# Fitting a nanobody to a GCN5 family acetyltransferase

The site in question, on a GCN5 family acetyltransferase from the Burkholderia cepacia complex, mixes nonpolar side chains with charged and polar groups. How can a nanobody cover the former while repaying the latter for the water they lose? All structures here are computed, and the verdicts on binding come from those models rather than from measurement.

Target sequence: MHFRSAVVSDLASIEELLRINGLPTEGVAEHMTNFVVAEELSAVVGCGGIEYYDNFALIRSVAVAEHARGSGLGKSIVSHLLTACRAHAVQSVCLLTTTAEEYFAGLGFVRVARHEVPPSLLASSQFQGVCPGSATAMLMAL

Starting nanobody: QVQLVESGGGLVQAGGSLRLSCAASGSTSNIIFMGWYRQAPGKQRELVAAILSSGRINYADSVKGRFTLSRDNAKNTVYLQMNSLKPEDTAVYYCNVLVGRSYWGQGTQVTVSS

In silico complex, binder last:
Amino acid sequence: MHFRSAVVSDLASIEELLRINGLPTEGVAEHMTNFVVAEELSAVVGCGGIEYYDNFALIRSVAVAEHARGSGLGKSIVSHLLTACRAHAVQSVCLLTTTAEEYFAGLGFVRVARHEVPPSLLASSQFQGVCPGSATAMLMAL
Amino acid sequence: QVQLVESGGGLVQAGGSLRLSCAASGSTSNIIFMGWYRQAPGKQRELVAAILSSGRINYADSVKGRFTLSRDNAKNTVYLQMNSLKPEDTAVYYCNVLVGRSYWGQGTQVTVSS
């Protein structure tokens, strides 16, 4: 398993992986320089991205191919994203999830109400209707 | 500006208890959450427990049932009661307050001897 920064040529693979996982693709191209990919035998089997807003980061689009699930790859992707967030010197990290609240709680994220989300993050399309209103916002101090 | 005053660390034998406190002062009207993180040598800082403005409390799995976080709203102070301490709880414990930005205490050492 090889982790690397995404390049422009990965866009189609990332968007396909997101589509299969029922995740939105809006904003992926715009933030491509802040995506990571996991490769197995030269195929993209996982991805995740970051959007930066002032002192905050939004982790988005964490997805793992079905055949690669159950090996801790999602956790490894999030670990790489968090390392990048720390290197960027952000104060805290946010995400939206519909299905993985318990998983991210285990990583140290805390569920917050939408009105408790730092206001600078509201500039993200993820908060402007791209993610469902039912998605849980979660926040972790760095 | 938020200032944090931590107290309560120290050396304790396994099975023992300690109580940490952290008082926040200054611009505290819009706190998102307050709580405790810890960092052992060579490890990443990890959440221990946090209380949200709503009053909800989140605990790390490793401390559930042993640690209790509480808050005195009048004093903007959180307390971490740590019971049934284990050697793996040994770490520097940092108070954290998240508002428009993250504020951290200087840290207090907790050492649990076997």

Residues are numbered sequentially along each chain, not by an antibody scheme. Mutations are always in the nanobody, which begins without a reliably modelled position on the target.

## Design 1: L98F

Is L98F, in CDR3, predicted to damage binding? It is; binding suffers relative to the start. Leucine gives way to a larger aromatic ring, but neither version docks convincingly, so contacts cannot explain the decline.

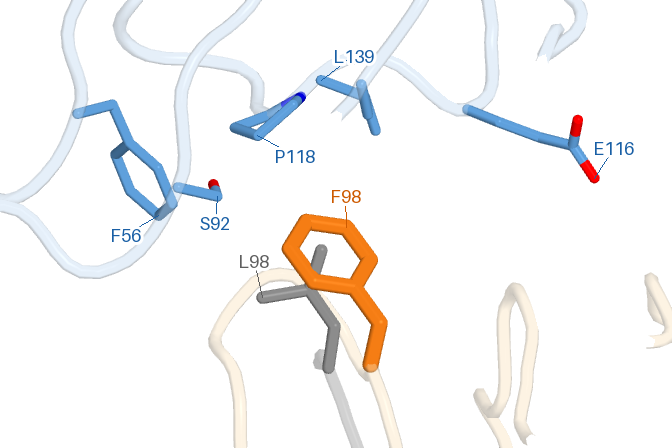
L98F near target F56, S92 and L139, with the old side chain gray, the new one orange and target residues blue. Only one of the repeated predictions is pictured each time, with dashes for its possible hydrogen bonds; some don't hold up in repeat predictions, and the text doesn't count them.

## Design 2: S53D + L98F

Is S53D + L98F a stronger or weaker predicted binder than the start? Weaker. The added mutation puts a negative charge in CDR2. The placement remains uncertain, and aspartate cannot be singled out, since L98F also falls short alone.

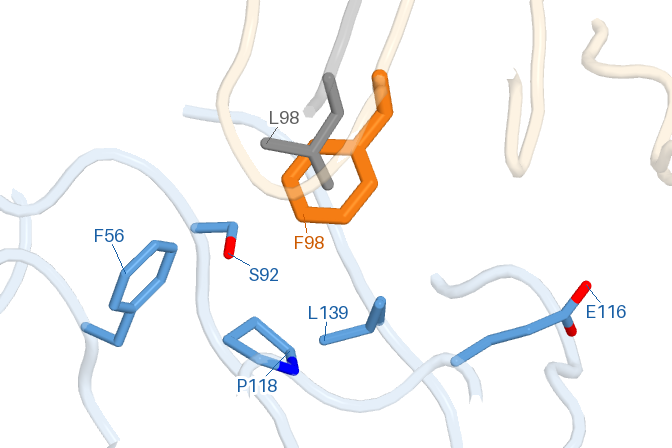
L98F near target F56, S92, E116 and L139.

## Design 3: N58L

Does N58L hold the target more tightly in the model? Seemingly not; its grip loosens. A polar amide in CDR2 becomes a hydrocarbon, with no trustworthy contacts to interpret. The start remains the best design so far.

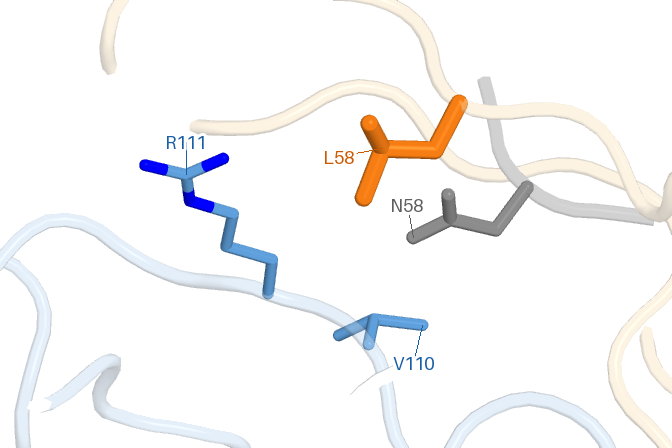
N58L near target V110 and R111.

## Design 4: G100S

If G100S were built, would it be expected to beat the start? Most likely, yes. The nanobody now docks credibly, with S100 in CDR3 grazing target N55, F56 and Q91. Such light contact explains little, though serine is less flexible than glycine and may steady the loop. G100S is carried forward.

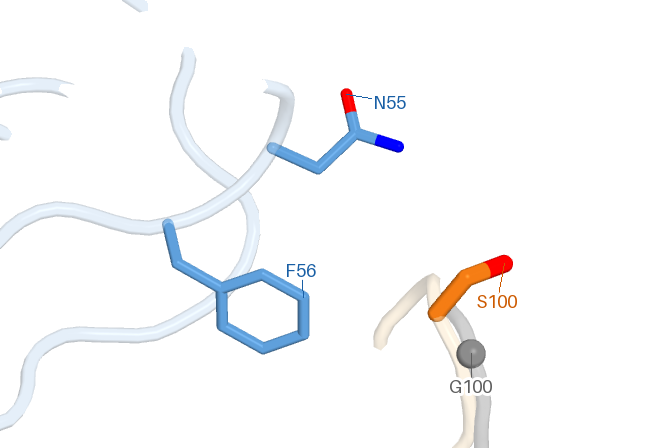
G100S near target N55 and F56.

## Design 5: L52A + S54G

Is L52A + S54G predicted to bind more strongly than the best design so far? Yes, much more strongly. In CDR2, L52 lay against target E116, whereas A52 only brushes target R111, V112 and E116. S54 hydrogen-bonded to E116; G54 does so through its backbone, and neighboring S53 adds another bond. Smaller side chains may let the loop settle around the carboxylate.

Elsewhere, framework Y37 gains packing and a hydrogen bond with target A141, binder R45 is no longer near the like-charged target R86, and binder R56 loses its bond to the backbone of target R111. Neither mutation can take sole credit, and both are kept.

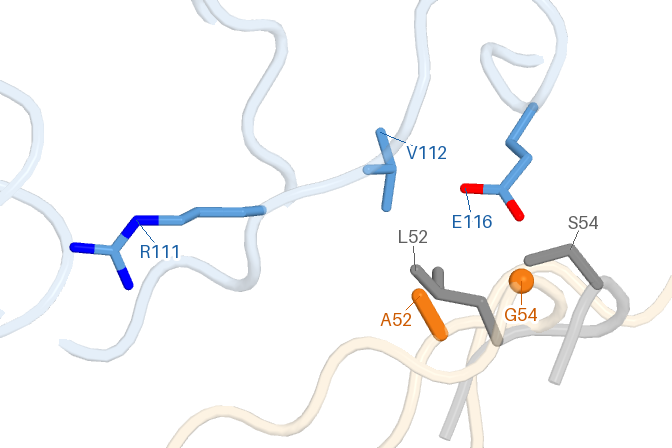
L52A + S54G near target R111, V112 and E116.

## Design 6: N58Y + L98M

In which direction does N58Y + L98M push predicted binding? Sharply downward. Previously, N58 rested on target V110 and hydrogen-bonded to the backbone of target R111, while L98 lay against target S92. The variant has no dependable placement. Either the bulky tyrosine or the flexible methionine could be responsible.

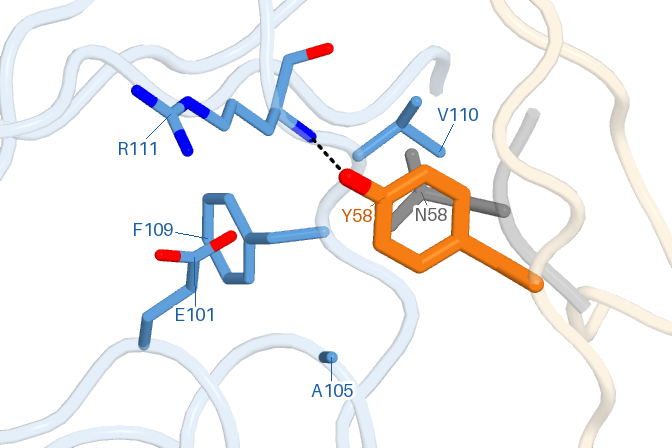
N58Y near target F109, V110 and R111.

## Design 7: L98T

Does L98T harm binding in the model? It does, severely. Leucine's contact with target S92 gives way to an uncertain docking. Threonine is shorter and more polar, so it may be a poor filler for this space.

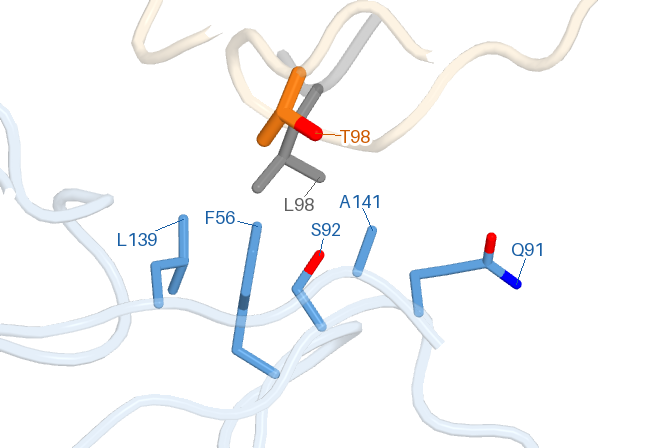
L98T near target S92, L139 and A141.

## Design 8: A52H

Is A52H expected to be stronger or weaker than the best design so far? Far weaker. Alanine sits lightly beside target R111, V112 and E116; with histidine, the complex is no longer reliably modelled. A ring probably crowds this spot, consistent with the earlier gain when positions 52 and 54 shrank together.

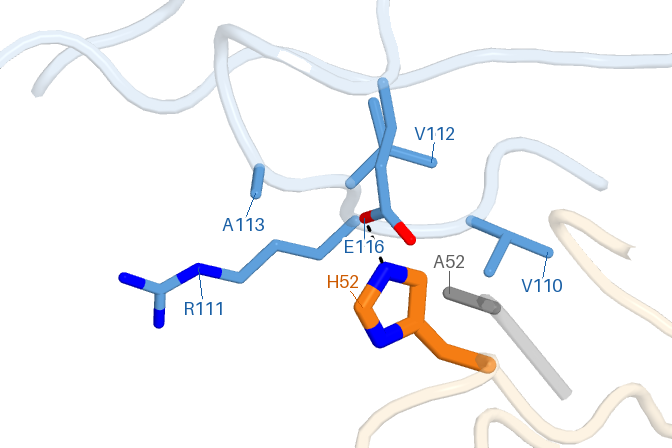
A52H near target R111, V112 and E116.

## Design 9: L98V

Does L98V tighten the predicted grip? Seemingly not; it loosens greatly, and no convincing placement remains. Valine is nonpolar, so threonine's hydroxyl is unlikely to be the whole explanation at this position. Both are short and branch close to the backbone, and may lack leucine's reach toward target S92.

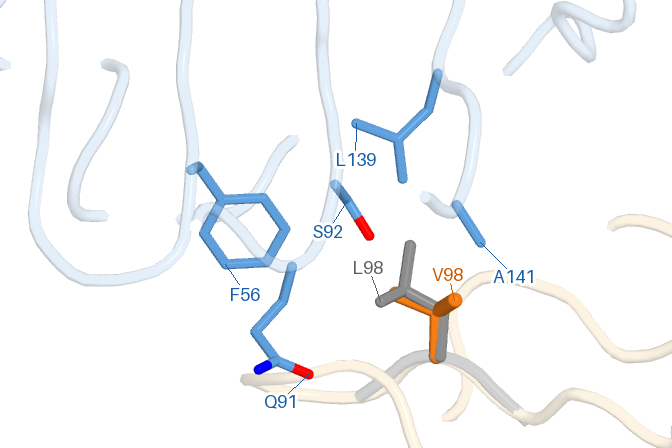
L98V near target S92, L139 and A141.

## Design 10: F33W + S53T

If built, would F33W + S53T be expected to beat the best design so far? Probably not; it would fall far short. F33 in CDR1 covers target V110, L139 and A141, while S53 hydrogen-bonds to target E116. Both replacements keep the general chemistry but add bulk, and the docking becomes doubtful. Crowding is plausible at either position.

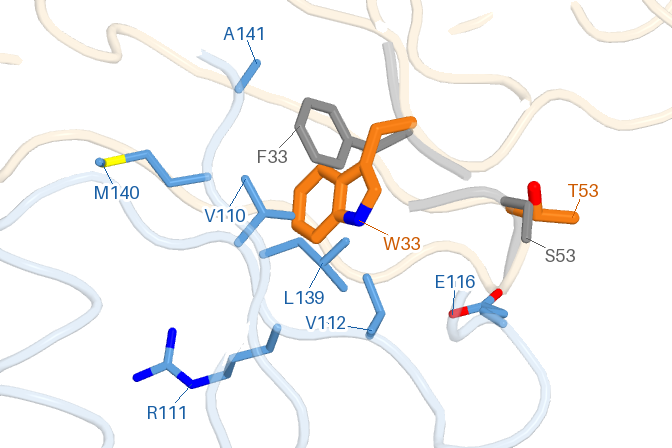
F33W + S53T laid onto the earlier design's pose, near target V110, E116, L139 and A141.

## Design 11: G54N + N58E

Is G54N + N58E a stronger predicted binder than the best design so far? No, much weaker, and its placement is unreliable. Asparagine may disturb the backbone shape that lets G54 bond to target E116. Glutamate could in principle attract target R111, but cannot donate a hydrogen bond to its backbone as N58 can. The two effects cannot be separated.

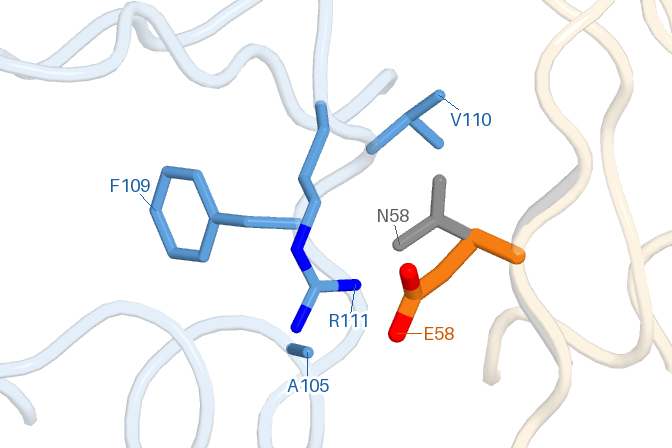
N58E laid onto the earlier design's pose, near target V110 and R111.

## Design 12: V99G

Which way does V99G move predicted binding? Upward. Valine and glycine both merely graze target F56, and binder Y37 loses its packing and hydrogen bond with target A141, so these contacts do not explain the gain. Glycine may let CDR3 adopt a more suitable shape. V99G is carried forward.

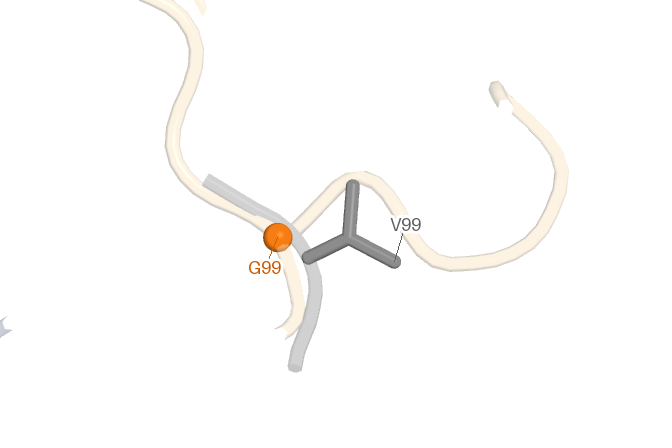
V99G, with no target residue close enough to be drawn.

## Design 13: N58V

Is N58V predicted to impair binding? It is, badly. In the best design so far, N58 nestles against target V110 and R111 and hydrogen-bonds to both the backbone and side chain of R111. Valine makes neither bond and only skims the two residues. Binder R56 picks up a bond to the R111 backbone, apparently too little to compensate. The amide seems important, which fits the poorer results whenever it is replaced.

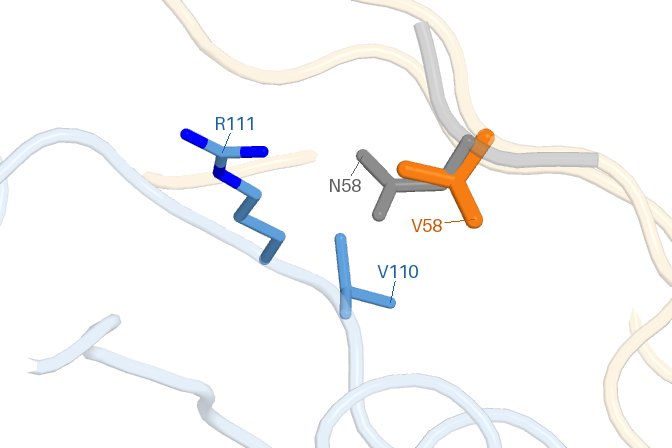
N58V near target V110 and R111.

## Design 14: L98F

With the accumulated mutations in place, is L98F a stronger or weaker predicted binder than the best design so far? Much weaker. L98 now fits against target S92, L139 and A141; phenylalanine exchanges A141 for target F56. Meanwhile, binder I32 loses its contact with F56, S100 its backbone bond to target N55, and S102 its packing on target Q91. The ring appears to displace its neighbors, suggesting that position 98 can be overfilled as well as underfilled.

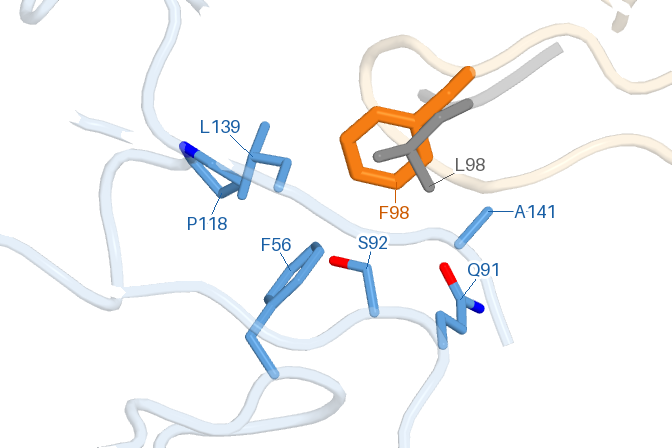
L98F near target F56, S92, L139 and A141.

## Design 15: R101N

Does R101N cling more tightly in the model? Seemingly not; its grip stays similar. Both residues rest on target Q91, and asparagine adds a hydrogen bond to target N55. That bond may simply replace one to water, and the positive charge seems dispensable at this CDR3 position. R101 is retained.

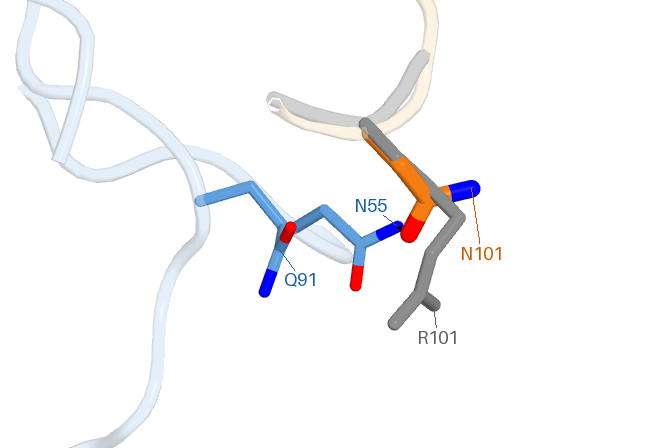
R101N near target N55 and Q91.

## What the target asks of a binder

The best design overall is design 12, which carries L52A + S54G + V99G + G100S and is predicted to bind far better than the start, with a confidently modelled interface.

Final nanobody: QVQLVESGGGLVQAGGSLRLSCAASGSTSNIIFMGWYRQAPGKQRELVAAIASGGRINYADSVKGRFTLSRDNAKNTVYLQMNSLKPEDTAVYYCNVLGSRSYWGQGTQVTVSS

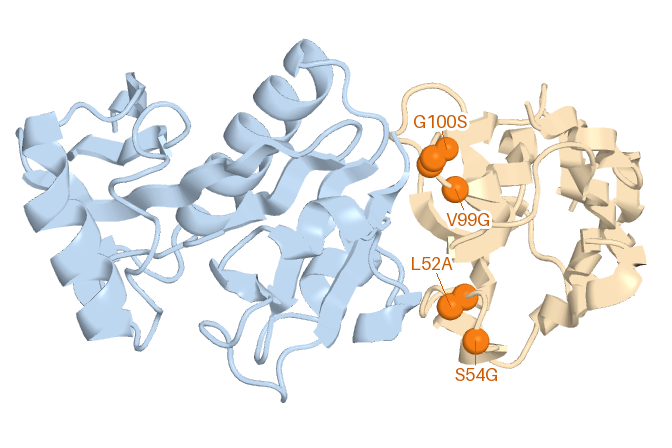
The final complex, with the target pale blue, the binder pale orange and side chains that differ from the start as orange spheres.

The predictions favor a closely fitted nonpolar center. Binder F33 and L98 share target L139 and A141, while binder F33, L47 and A50 surround target V110. At the margins, binder I32 covers target F56 and P118, and framework W104 lies against target A141 and L142. Leucine is the preferred size and shape at position 98.

Around that center, the models favor compact hydrogen-bonding groups. In CDR2, small residues at positions 52 to 54 accommodate target E116, bonding through S53 and the G54 backbone, and the N58 amide engages target R111. In CDR3, glycine at 99 and serine at 100 are preferred, with the backbones of S100 and S102 bonding to target N55 and Q91. Position 101 accepts arginine or asparagine.

The predictions argue against a ring at binder position 52, a shorter or aromatic side chain at 98, and loss of the amide at 58. Enlarging positions 33 and 53 together is also disfavored.